What makes a better minibinder for a Bacilli glutamine amidotransferase

The starting design is an 82-residue, three-helix binder. Its second helix lies along a largely hydrophobic face of the target, a glutamine amidotransferase from Bacilli, with the first helix against a target helix and the third touching a loop.

Target: MRINIIQHTPNERPGSILDWAHDRGHDVYIYHPYQFGILPKVEATDMLVIMGGPMSVNDDIDWIEFERDIIRELAEKDVPIYGACFGAQQIAKTFGAKITTSTAKEVGWAPVYLKSERIPGIYNKLTAMHWHGEMFEVPNNGELLFSSDLLENQGFIIGDRIVGLQFHF

Starting design: MKGVSKETLEEFEELLERMKKALDKAKNKIIFFVILMMMINAFMNFLERVEDEIEEEDREEEFKEFSKQMKKSLDKMEKYFS

This is the structural model for those sequences.
């Protein structure tokens, strides 16, 4: 399986995906569009992973918009897509959700709560790492997965193939 | 690791390997794949925290409790892999 990862800053690395792929013989390719605008090809992607970053999805930068074009095309092909933080906001914006300044800035470890029957009984409450100043609405074609005490929208799923999480572990 | 019995460390490592194998089964179900990745990251963060913050005499209990929580979650999740 070829997993294409979009990494938006040197310090937000994909970590355990690399270890798993190495141990299980999967191909992983990491793209750094903030350097030279190079993004993965849709036809060469079995799964897309979109890491966080310091940018806003509302910044007027060509590769940020092109990244959303890739998300849309992969979604049309039923390719699995996961986004964290900025990556989740990119997915949300791709499907028409608003990304606005957060009503509460979340920094540090705080609980998130599972709000979906799709994963019954695993954890109703998780402690997660938060670092964000913007928030997303759940896309109209999506379902809420996670919430926090401060912000309702901490995670969503679209169909069975696309997950966005505002937080990470 | 100092302060952790061979048996407890082996159980920890076996559980981590079981999670990595579960990722292969979950690759067609993105929500389970994401949750398993989050759990594996929790394992790696646990190792760093124990080494940096937990005294040798307390480590055995910390490993056992962490492994117990993660095993319970993995057991439940694997029931949804068909």
């Amino acid at each position: 399986m070829r997993i294409n990862i979009i990494q938006h800053t040197p310090n937000e690395r994909p970590g355990s995906i690399l270890d798993w792929a190495h141990d299980r013989g999967h191909d992983v390719y990491i793209y750094h569009p903030y350097q030279f605008g190079i993004l993965p090809k849709v036809e060469a992607t079995d799964m897309l992973v979109i890491m966080g970053g310091p940018m806003s999805v509302n910044d007027d930068i060509d590769w940020i918009e092109f990244e959303r074009d890739i998300i849309r095309e992969l979604a049309e092909k039923d390719v699995p897509i996961y986004g964290a933080c900025f990556g989740a906001q990119q997915i949300a914006k791709t499907f028409g959700a608003k990304i606005t300044t957060s009503t509460a800035k979340e920094v540090g470890w705080a609980p998130v709560y599972l709000k979906s029957e799709r994963i019954p009984g695993i954890y109703n409450k998780l402690t997660a790492m938060h670092w964000h100043g913007e928030m997303f609405e759940v896309p109209n074609n999506g379902e809420l997965l996670f919430s926090s005490d401060l912000l309702e929208n901490q995670g969503f799923i679209i169909g069975d193939r696309i997950v966005g999480l505002q937080f990470h572990f | 690791m100092k302060g952790v019995s061979k048996e407890t460390l082996e159980e920890f490592e076996e559980l981590l390997e079981r999670m990595k194998k579960a990722l292969d089964k979950a690759k067609n179900k993105i929500i389970f794949f994401v949750i398993l990745m989050m759990m594996i990251n929790a394992f790696m963060n646990f190792l760093e925290r124990v080494e940096d913050e937990i005294e040798e005499e307390d480590r055995e209990e910390e490993f056992k409790e962490f492994s117990k929580q993660m095993k319970k979650s993995l057991d439940k999740m694997e029931k949804y892999f068909s």

All structures and outcomes here are computed, and none has been checked by experiment. Every swap is in the binder, and each mutant is compared with the parent sequence, the best design so far.

1. What do D24E, F33A and Q69L do? Result: The mutant ranks worse, with no reliable pose. In the parent, Asp24 forms a salt bridge with target Arg24, Phe33 packs against target Trp20 and Met47, and Gln69 is peripheral. Removing the aromatic ring may leave a hollow.

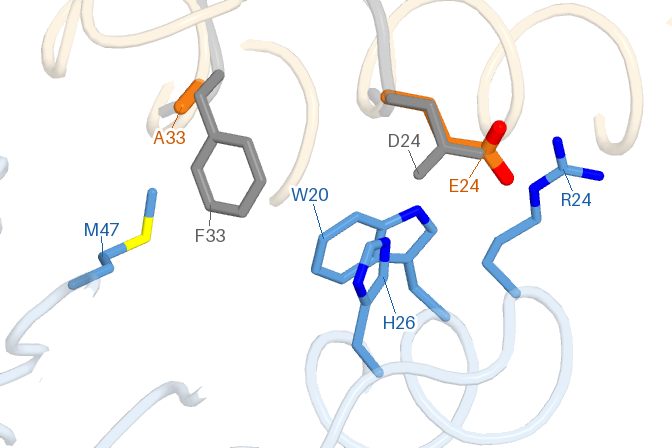
D24E and F33A overlaid on the parent's pose near target Trp20, Arg24 and Met47, with old side chains gray, new ones orange and target residues blue. Only one of the repeated predictions is pictured each time, with dashes for its possible hydrogen bonds; some don't hold up in repeat predictions, and the text doesn't count them.

2. How do I31M, M38Y and M77W fare? Result: The predicted effect is negative, and placement becomes uncertain. All three replace hydrophobic contacts, including Met38's with target Leu165, Phe167 and Phe169. The larger rings may not fit.

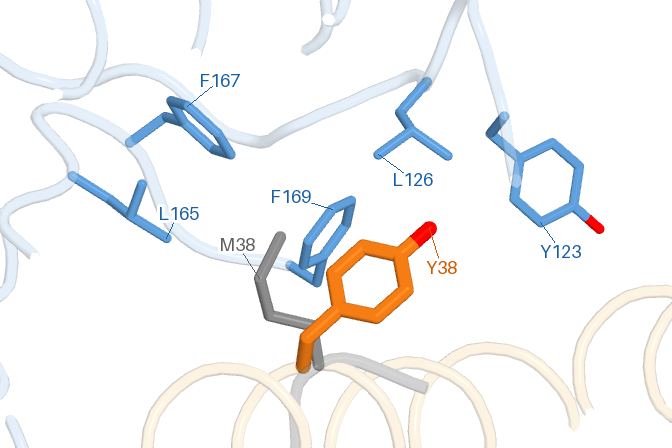
M38Y overlaid on the parent's pose near target Leu165, Phe167 and Phe169.

3. What about L23F, K76R and M77I? Result: The ranking is about level, so the parent stays. The pose shifts, and position 23 trades target Trp20 for Met1. Arg76 keeps the hydrogen bond to target Gly121's backbone, and Ile77 still meets target Ile122.

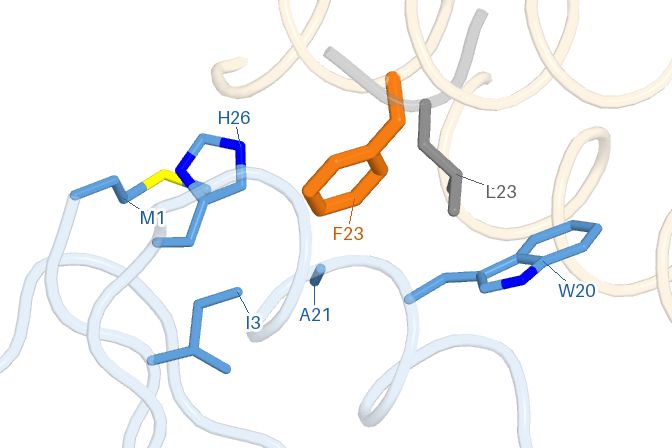
L23F near target Met1 and Trp20.

4. What follows from K20Y, I30E and F33Y? Result: This mutant ranks worse and cannot be placed confidently. Lys20's salt bridge to target Asp23 is forfeited. Ile30 sits against target Pro80, Arg161 and Val163, where burying a carboxylate could be costly.

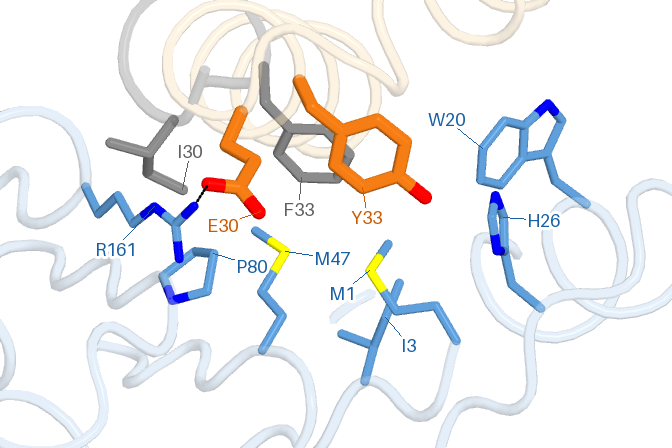
F33Y and I30E near target Trp20, Met47, Pro80 and Arg161.

5. How do K21R, I30L, F33Y and Y80W compare? Result: They rank worse, without a dependable pose. Lys21 only grazes the target, whereas the other three alter packing residues. F33Y recurs, hinting that a hydroxyl suits target Trp20 and Met47 poorly, though it is never tested alone.

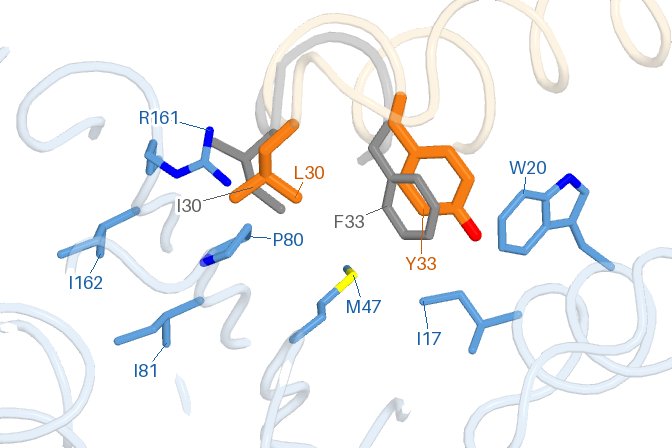
I30L and F33Y near target Trp20, Met47 and Pro80.

6. What do L23H, N41D and Y80Q do? Result: The predicted effect is negative, with no trustworthy pose. Polar side chains replace Leu23 and Tyr80, which cover target Trp20 and Pro120, plausibly weakening the packing. Asn41, hydrogen-bonded to target Ser16, also becomes charged.

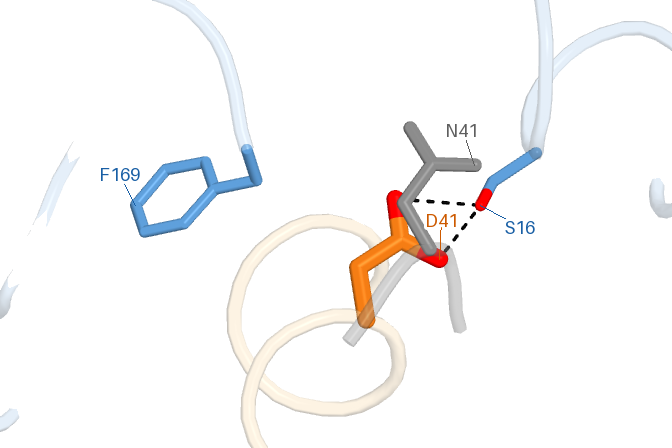
N41D near target Ser16 and Phe169.

7. What about K20Y, K27V and N28G? Result: The mutant ranks far better and becomes the parent sequence. In a shifted pose, Tyr20 gives up lysine's salt bridge to lie against target Trp20, Asp23 and Arg24. Val27 packs against target Met1, Trp20 and Pro80, a patch lysine hardly reached. Gly28 may let the loop settle, since Ile30 gains a backbone hydrogen bond with target Asp160. The swaps share the credit.

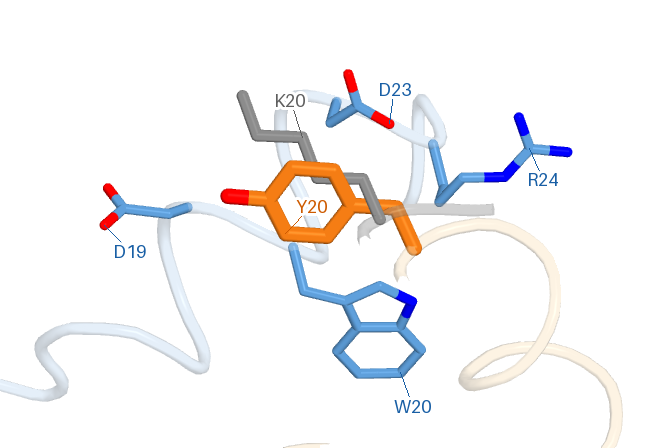
K20Y near target Asp19, Trp20, Asp23 and Arg24.

8. How do L23N, K29P, I35V and A42E fare? Result: The predicted effect is strongly negative. Asn23 loses target Trp20, and the shorter Val35 exchanges target Leu114, Ile119 and Ile122 for Pro120. This lost hydrophobic cover probably outweighs Glu42's new packing on target Tyr123 and Leu126. Pro29 stays marginal.

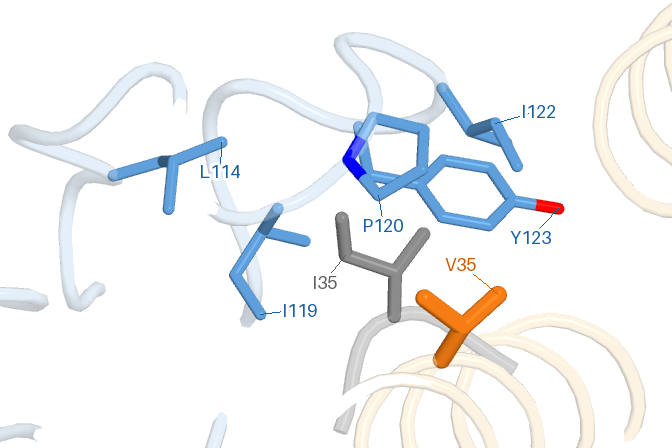
I35V near target Leu114, Ile119, Pro120 and Ile122.

9. What follows from L23Y, V27I and Y80F? Result: The design ranks far worse. Tyr23 keeps target Trp20, but Ile27 loses it and Pro80, while Phe80 moves from target Ile119 to Pro120. The pose shifts, perhaps because of added bulk on the first helix.

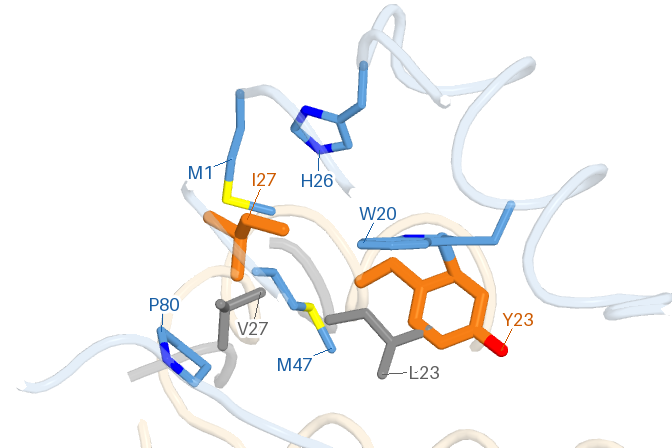
V27I and L23Y near target Met1, Trp20 and His26.

10. How do L23Y, F32D, V34A and N41Q compare? Result: They rank far worse, and no convincing pose emerges. Phe32 normally covers target Ile119, and Val34 meets target Phe146 and Val163. A charge and a smaller side chain probably suit these oily surfaces poorly.

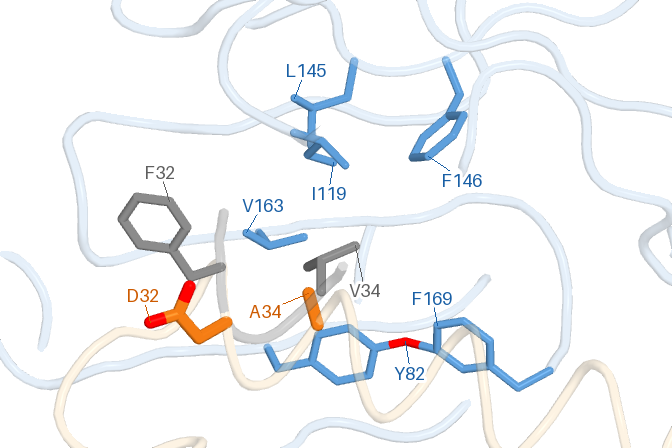
V34A and F32D near target Ile119, Phe146 and Val163.

11. What do E17S, I30M and N41E do? Result: The predicted effect is positive, and all three carry forward. Flexible Met30 reaches target Met47, Pro80 and Tyr82 while keeping its backbone bond. Glu41 hydrogen-bonds to target Ser16 and packs against Leu126 and Phe169, which asparagine only brushed. Ser17 sheds both a salt bridge with target Arg24 and a likely repulsion from Asp23.

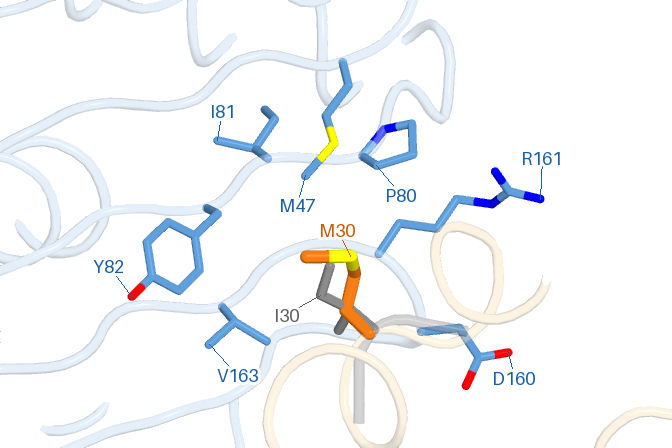
I30M near target Met47, Pro80 and Tyr82.

12. What about Y20F, M30W and F32L? Result: The mutant ranks worse. Phe20 retains only target Trp20, and Leu32 still meets target Ile119. Trp30 gains hydrogen bonds to the target backbone at Ile81 and Arg161 but loses the one with Asp160. Its bulk may drive the accompanying pose shift.

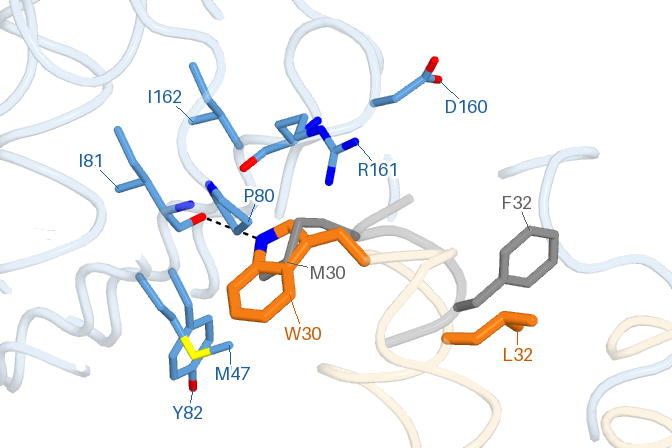
M30W and F32L, with target Met47, Ile81, Asp160 and Arg161.

13. How do I31R, S73E and M77V fare? Result: This mutant ranks better and is the new parent. Arg31 keeps target Leu145, adds Ile157 and forms a salt bridge with Glu143, despite nearby Arg118. Its long stem and charged tip seem suited to this mixed surface. On the third helix, Glu73 hydrogen-bonds to target Tyr123's backbone and Val77 settles against target Ile122.

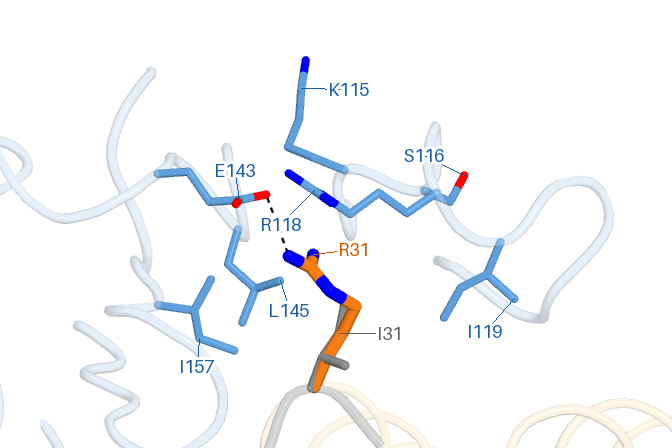
I31R near target Arg118, Glu143, Leu145 and Ile157.

14. What follows from A42E, M44R, F63M and Y80L? Result: The predicted effect is positive, so all four are kept. Where methionine had no steady partner, Arg44 bonds to target Ser16 and pairs with Asp19, the likeliest source of the gain. Glu42 and Leu80 preserve contacts with target Tyr123 and Ile119 respectively, and Met63 stays off the interface.

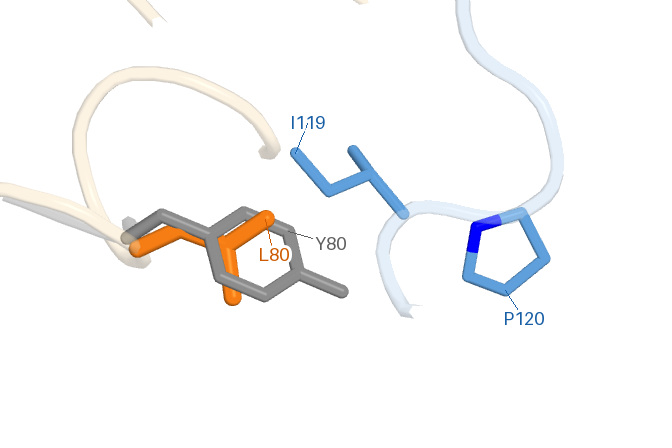
Y80L near target Ile119 and Pro120.

15. How do K21D, Q69E and K72E compare? Result: The predicted effect is neutral, and the parent stays. Asp21 gains a salt bridge to target Arg24 as binder Asp24 loses one, apparently an even trade. Positions 69 and 72 have no steady target contact.

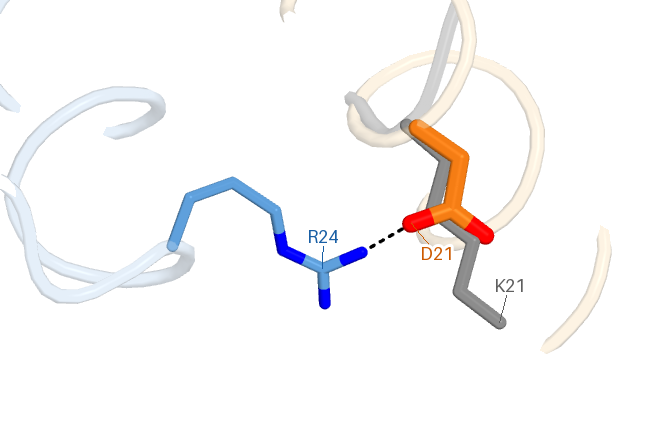
K21D near target Arg24.

16. What do F33K, M39F and E73D do? Result: The mutant ranks far worse, with its position unresolved. Lysine puts a charge where Phe33 packs against target Trp20 and Met47, a likely mismatch. The other swaps alter residues touching target Tyr123.

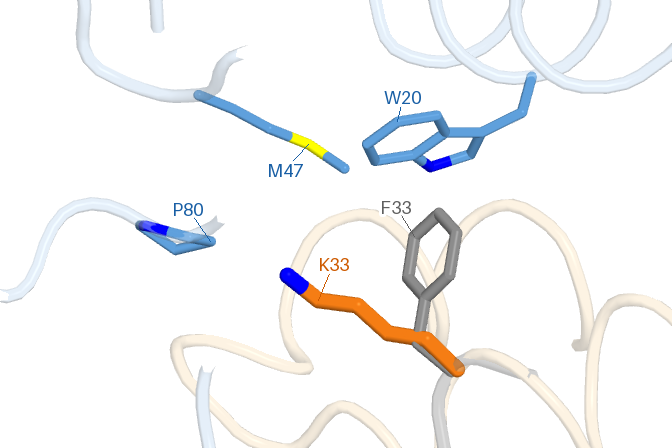
F33K overlaid on the parent's pose near target Trp20, Met47 and Pro80.

17. What about V34L, M37N and R44K? Result: The predicted effect is negative. Leu34 trades target Val163 for Leu165 and Phe169, and Asn37 only skims target Ser16 and Phe169, where methionine packed. Lys44 keeps the salt bridge but drops the bond to target Ser16. Any of these could contribute.

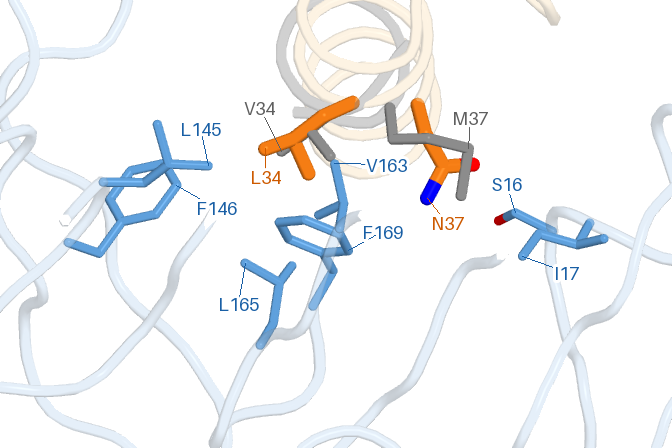
V34L and M37N near target Ser16, Phe146, Val163 and Phe169.

18. How do K2R, Q69E and E73D fare? Result: The ranking is essentially unchanged, and the parent stays. Positions 2 and 69 lie off the interface, while Asp73 loses target Ile122 but hydrogen-bonds to Tyr123. This tolerance points to F33K or M39F as the trouble in mutant 16.

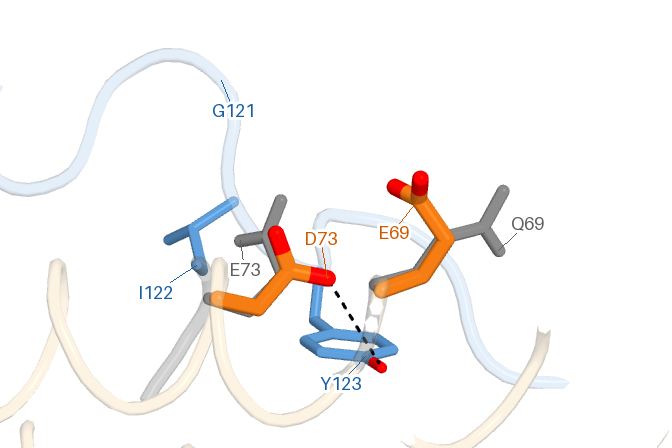
E73D and Q69E, with target Gly121, Ile122 and Tyr123.

The best design is mutant 14, which combines its own swaps with those of mutants 7, 11 and 13. It ranks far better than the start and has a confidently predicted interface.

Final design: MKGVSKETLEEFEELLSRMYKALDKAVGKMRFFVILMMMIEEFRNFLERVEDEIEEEDREEEMKEFSKQMKKELDKVEKLFS

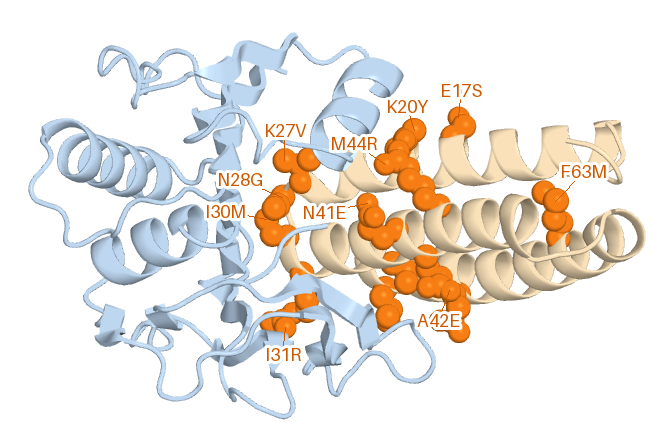
The final complex, with the target pale blue, the binder pale orange and side chains that differ from the start as orange spheres.

What does this target want from a binder? With the caution that swaps always come in groups, the predictions favor a hydrophobic second helix: flexible Met30 against target Met47 and Tyr82, aromatic Phe33 against target Trp20, compact Val34 against target Phe146 and Val163, and Phe32, Ile35, Met37 and Met38 alongside. On the first helix, they favor Tyr20, Leu23 and small Val27 around target Trp20, followed by Gly28 in the loop.

At the edges, they favor long charged side chains with partners: Arg31 for target Glu143, Glu41 for target Ser16, and Arg44 for target Asp19. The third helix suits an acid at 73 and aliphatic residues at 77 and 80 against the target's Ile119 to Tyr123 loop. The predictions argue against charges at 30, 32 or 33, polar residues at 23 or 37, extra bulk at 27 or 30, and trimming the side chains at 33 to 35.